A binder at this site on phosphoglycolate phosphatase from Chlamydia had a mixed surface to match. Aromatic and aliphatic side chains lay beside charged loops and exposed backbone, so covering the nonpolar patches also meant accommodating polar groups that would otherwise bond to water.

Target sequence: MRLDSYEVYFFDLDGLLIDTEPLFYQACLETWRKYKVSVELSFSQYYSLAMQGRERFQEALIQLFPETRAFFPSYFLDRDRCYHDLLSCEQIQLMPGVETFLSLLEGKCLGVVTNSSKESTLRIRKEYPVLECMQFWITREEYARPKPAPDSYRLAWNRFVREGDHVIGFEDSVKGLQALAGIPATMVAINAARSLEQTQSLFPGKEYYYFPSLELLCSCLQNH

Starting minibinder, 63 residues: MALAEELRRLSDTPAAIKYHKKISEAFLRGDEAEARRYEDAFLRHFRSGENPTLDDVDEVGRQ

All structures and effects on binding described here were computed, and none was tested in an experiment.

In the starting model, the binder's first helix laid Leu3, Leu7 and Leu10 across a target patch that included Tyr9, Tyr209, Phe211 and Leu221. Its second helix ran from target Pro212 toward Ala192 and Tyr47, and its third rested against target Leu216, Ser219 and Cys220. Each mutant was compared with the baseline, meaning the best design up to that point.

The A2R mutant ranked lower than the starting design and was dropped. Binder Ala2, in the loop ahead of the first helix, had no consistent partner on the target. With arginine there, the complex could not be modeled reliably, so no particular contact explained the loss.

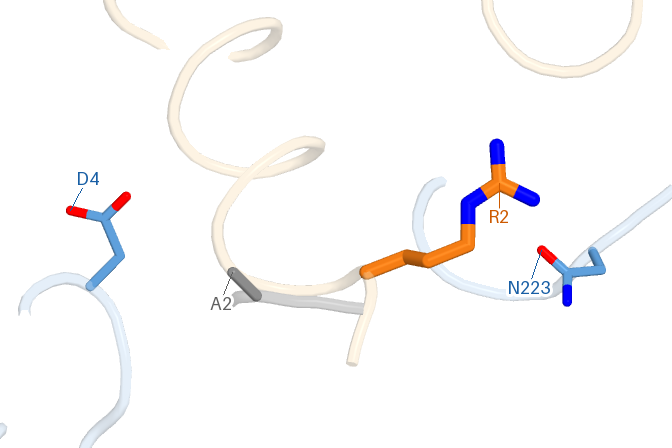
A2R overlaid on the earlier pose, with the old side chain in gray, the new one in orange, and target Asp4 and Asn223 in blue. In every panel, a dashed line is a polar contact in that particular model; the text counts only contacts that most of the models share.

L3V underperformed badly in silico. Binder Leu3 had rested on target Tyr9 and Leu221 at the start of the first helix, and the mutant had no trustworthy placement. Valine is shorter and branches right beside the backbone, which may have cost both reach and helical stability.

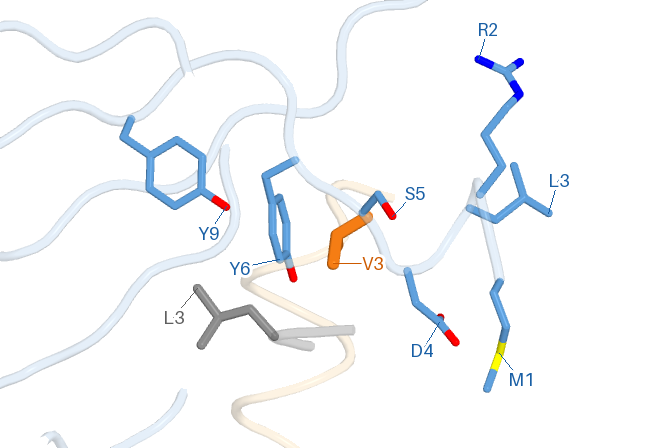
L3V overlaid on the earlier pose, near target Leu3, Tyr6 and Tyr9.

R47G was predicted to bind far better and became the baseline. Arg47, in the binder's third helix, had made no lasting contact, and glycine only grazed target Cys220, Asn223 and His224. Elsewhere, binder Met1 gained packing against target Met1 and backbone hydrogen bonds with target Arg2 and Asp4. The salt bridge from binder Glu25 to target Arg194 disappeared, as did some packing on target Leu216. Removing a bulky, charged side chain plausibly let the binder settle differently against the target's chain ends.

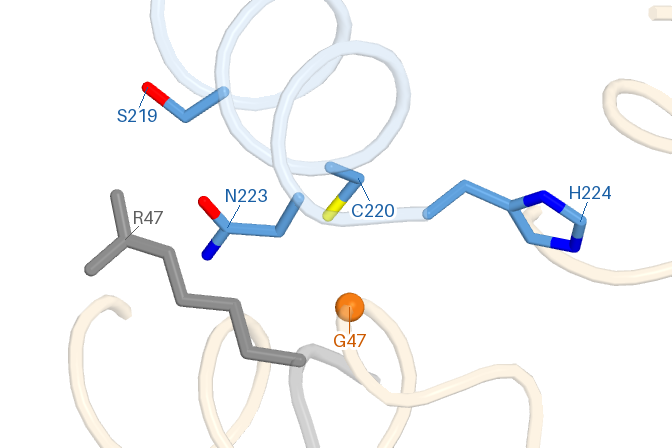
R47G beside target Ser219, Cys220, Asn223 and His224.

Together, M1Y and E6T ranked far lower. Binder Met1 had lain against target Met1, Leu3, Leu221 and His224, while binder Glu6 also leaned on Leu221. The mutant gave no dependable bound arrangement, and the effect of the rigid tyrosine could not be separated from that of the shorter, branched threonine.

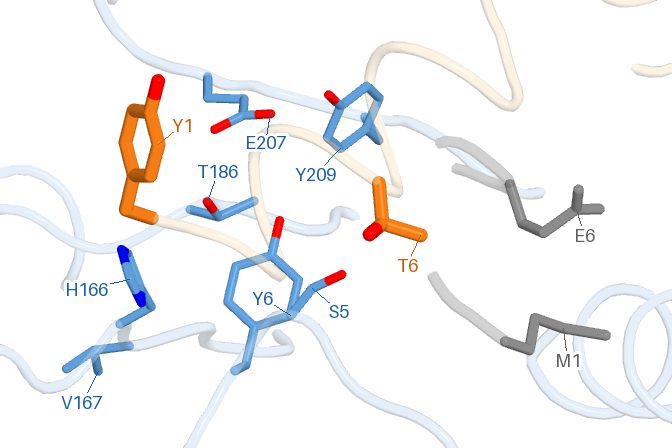
M1Y and E6T overlaid on the earlier pose, with target Ser5, Tyr6, Glu207 and Tyr209 among the residues drawn.

The mutant carrying A2S and D12Q outperformed the baseline in silico, and both edits were kept. Binder Ser2 hydrogen-bonded to target Ser5, which alanine had only brushed. In the first helix, Gln12 preserved the aspartate's packing on target Tyr209 and added a hydrogen bond to the backbone of Tyr208. Binder Met1 lost contact with target Leu221, and binder Ser11 with Tyr209. Either new hydrogen bond could have contributed to the gain.

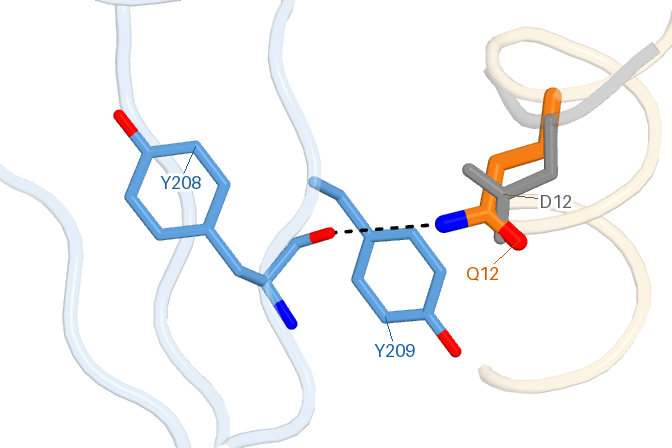
D12Q next to target Tyr208 and Tyr209.

L7F was predicted to destabilize the complex. Binder Leu7 had sat against target Tyr209, Phe211 and Leu217, and phenylalanine kept those partners while also reaching Ile168 and Val188. Meanwhile, binder Met1 lost contacts with the target's N-terminus. The larger ring may have displaced the first helix, and touching more of the target evidently did not guarantee a better fit.

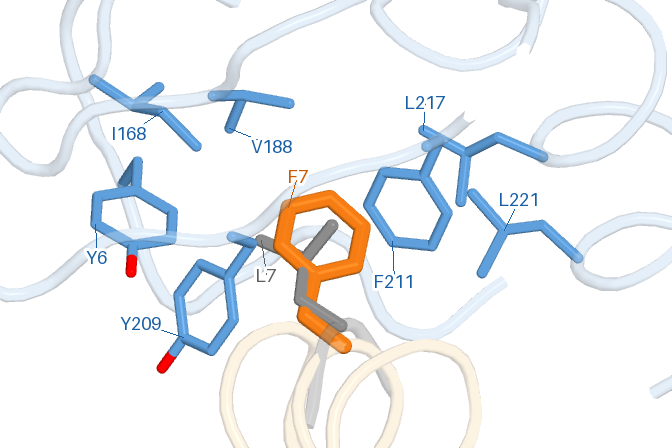
L7F among target Ile168, Val188, Tyr209, Phe211 and Leu217.

With K21Q, the ranking was essentially unchanged, and the baseline stayed. Lys21, in the binder's second helix, had lain against target Arg194, whereas glutamine found no regular partner. Contact between two positively charged side chains was probably worth little to begin with.

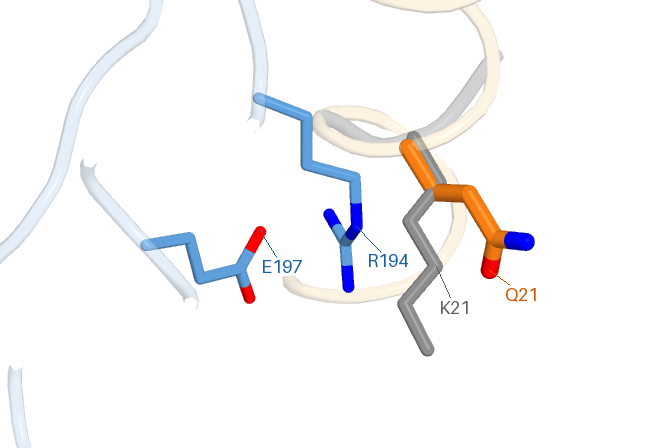
K21Q near target Arg194 and Glu197.

The L3P mutant was predicted to bind far worse. In the baseline, binder Leu3 nestled among target Leu3, Tyr6, Tyr9 and Leu221, and its backbone hydrogen-bonded to Asp4 and Ser5. Proline touched only target Arg2 and Ser5, and binder Met1 also lost contacts. New interactions at binder Ser11 and Leu43 did not compensate. Proline has neither leucine's reach nor a backbone amide hydrogen, so it likely disturbed both packing and backbone pairing.

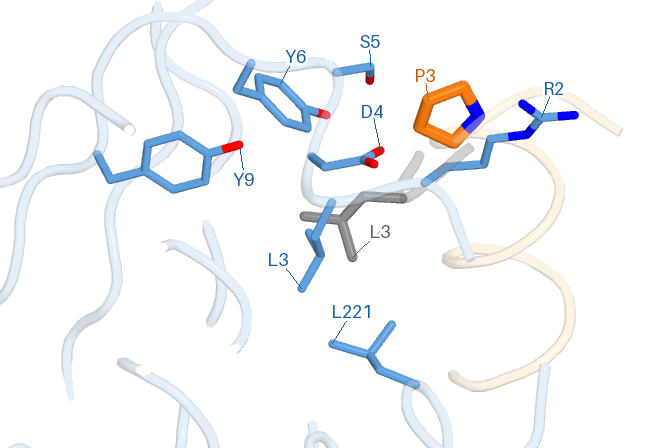
L3P with target Arg2, Asp4, Ser5, Tyr9 and Leu221.

L28E made no appreciable difference in silico and was not retained. Leu28, in the binder's second helix, only skimmed target Ser44, Ser48 and Ala193. Glutamate did the same and approached Arg194 without forming a salt bridge, suggesting a peripheral position where charge mattered little.

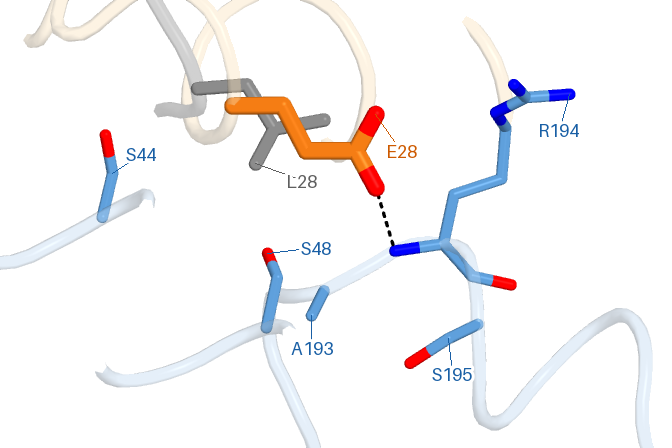
L28E near target Ser44, Ser48, Ala193 and Arg194.

H20E ranked about level with the baseline, which kept its histidine. In the second helix, binder His20 had hydrogen-bonded to the backbone of target Tyr210 and contacted Tyr210, Phe211 and Pro212. Glutamate retained only the packing on Tyr210 and Pro212. Binder Ser11, however, picked up a hydrogen bond to the Tyr210 backbone and contact with Tyr209, which may have offset the loss.

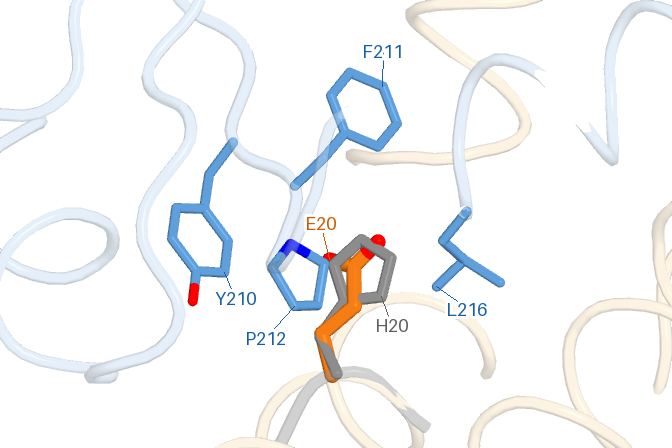
H20E beside target Tyr210, Phe211 and Pro212.

Combining A4Q with F46A left predicted binding about the same, and neither edit was carried forward. In the first helix, binder Gln4 kept alanine's contacts with target Ser5 and Tyr6 and added a hydrogen bond to Glu207. Position 46, in the third helix, scarcely reached target Cys220 with either side chain. Binder Phe27 lost its backbone hydrogen bond to target Ser44. The edits might each have been neutral, or they might have canceled.

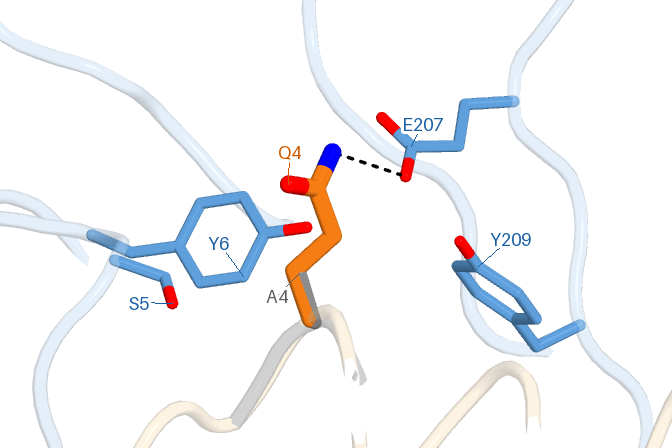
A4Q with target Ser5, Tyr6, Glu207 and Tyr209.

Q12I with G47N was predicted to destabilize the complex severely. Binder Ile12 still lay on target Tyr209 but could not make glutamine's hydrogen bond to Tyr208. Binder Asn47 pressed against target Asn223, and binder Met1 lost contacts that had appeared with R47G. That pattern fitted the idea that position 47 needed to stay small, although the paired edits left the cause unresolved.

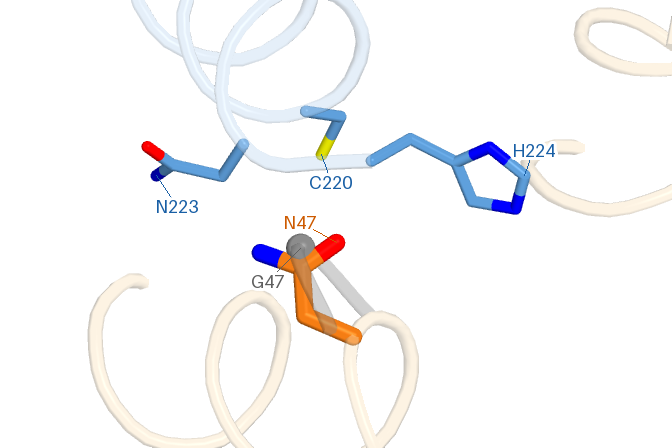
G47N facing target Cys220, Asn223 and His224.

L43V ranked higher and became the new baseline. Valine in the binder's third helix contacted target Ser219 and Cys220 just as leucine had, while binder Ile23 gained packing against target Leu216. The shorter side chain may have allowed the neighboring helix to move closer, an indirect benefit resembling the one inferred at position 47.

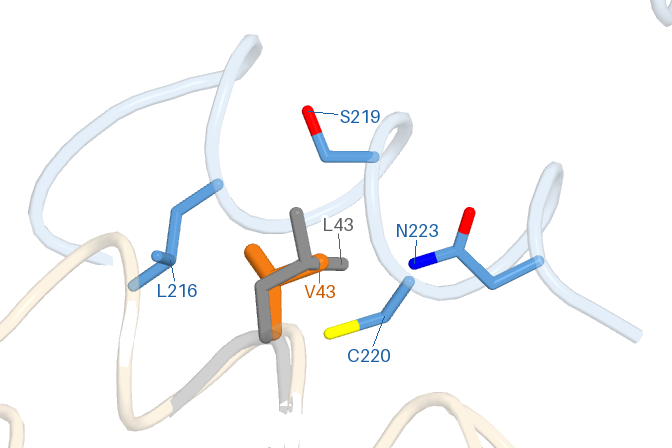
L43V alongside target Leu216, Ser219 and Cys220.

The mutant with S24Q and F27S underperformed in silico. In the second helix, binder Ser24 had hydrogen-bonded to target Tyr210 and the backbone of Ala192, whereas glutamine merely rested on Arg194. Binder Phe27 had covered target Ser44, Tyr47, Ala192 and Ala193, but serine hardly reached Ala192. A compact polar fit and a broad aromatic contact were lost together, so neither edit could be blamed alone.

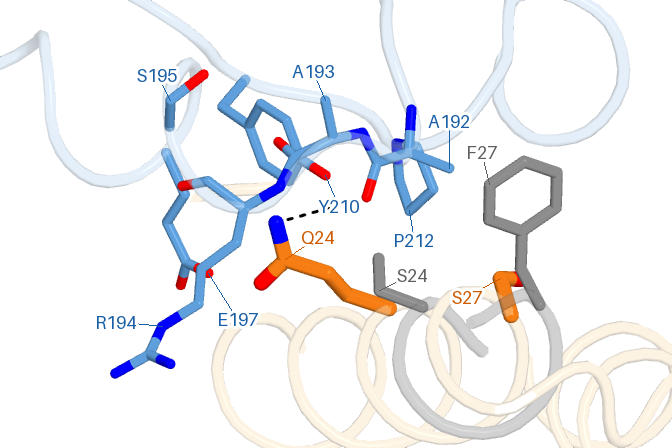
S24Q and F27S near target Ala192, Ala193, Arg194 and Tyr210.

Pairing L3I with R8V gave a mutant that ranked far lower. Binder Ile3 stayed near the target's N-terminal loop but lost Tyr9, Leu221 and the backbone hydrogen bonds. Further along the first helix, Val8 gave up arginine's salt bridge to target Glu207 and most of its contact with Tyr209. Isoleucine branches beside the backbone as valine does, so the result echoed L3V, though the missing salt bridge could also have mattered.

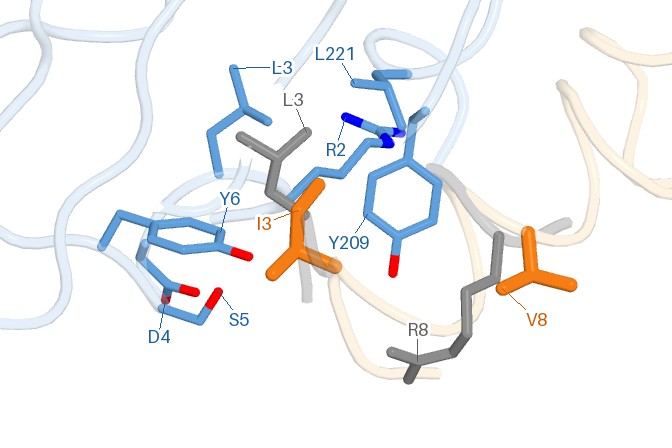
L3I and R8V with target Leu3, Tyr6, Tyr209 and Leu221.

L3F was predicted to bind about as well as the baseline, so leucine remained. Phenylalanine preserved the packing on target Leu3, Tyr6, Tyr9 and Leu221 and extended to Phe101. The backbone bond from this position to target Asp4 vanished, along with some binder Met1 contacts, so such losses were not always costly. Across the variants at position 3, reaching Tyr9 and Leu221 with a large nonpolar group appeared to be the main requirement.

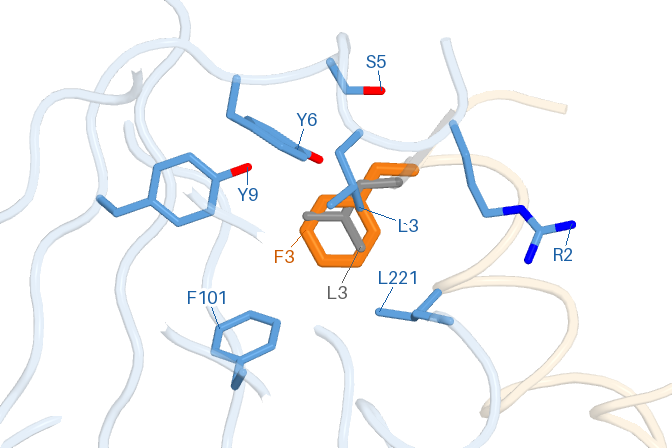
L3F among target Leu3, Tyr6, Tyr9, Phe101 and Leu221.

S24P together with V43L was predicted to bind worse. Binder Pro24 lay against target Ala193, Arg194 and Ser195 but lacked serine's hydrogen bonds, and proline also tends to distort helices. Leu43 kept the same partners as valine, while binder Ile23 and Glu39 lost touch with target Leu216. Because V43L reversed a favorable edit, the decline could not be assigned to proline alone.

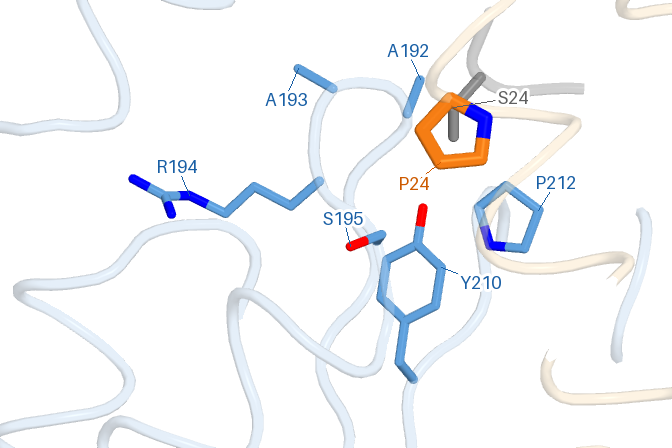
S24P beside target Ala192, Ala193, Arg194, Ser195 and Tyr210.

The best design overall carried A2S, D12Q, L43V and R47G. It ranked far higher than the start, and its interface was modeled with confidence. In that model, binder Gln12 still lay on target Tyr209, although its hydrogen bond to Tyr208 was no longer seen.

Final sequence: MSLAEELRRLSQTPAAIKYHKKISEAFLRGDEAEARRYEDAFVRHFGSGENPTLDDVDEVGRQ

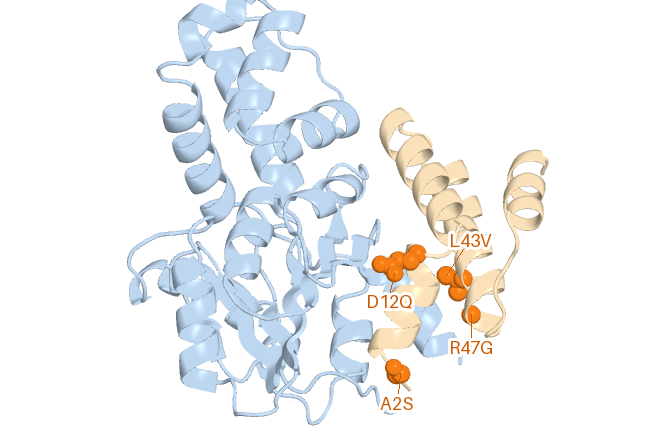
The final complex, with the target in pale blue, the binder in pale orange, and side chains that differ from the start as orange spheres.

Taken together, the predictions favored a binder anchored by the nonpolar face of its first helix. Binder position 3 needed leucine or phenylalanine to reach target Tyr9 and Leu221, while position 7 did better with leucine than with phenylalanine. Around that core, the favored design paired the backbone of Met1 with the target's N-terminal loop, offered Ser2 to target Ser5 and Arg8 to target Glu207, and laid Gln12 on target Tyr209. Its second helix supplied a small hydrogen-bonding side chain at position 24 and an aromatic ring at 27. These supporting positions were edited only in pairs, so their individual importance was less certain.

Where the third helix met the target's C-terminal end, the predictions favored less bulk, with valine at binder position 43 and glycine at 47. Positions 20, 21 and 28 tolerated the polar replacements tried. The choices to avoid were proline or a beta-branched residue at position 3, a large side chain at 47, and, more tentatively, edits that removed the salt bridge at 8 or the hydrogen bonds at 24.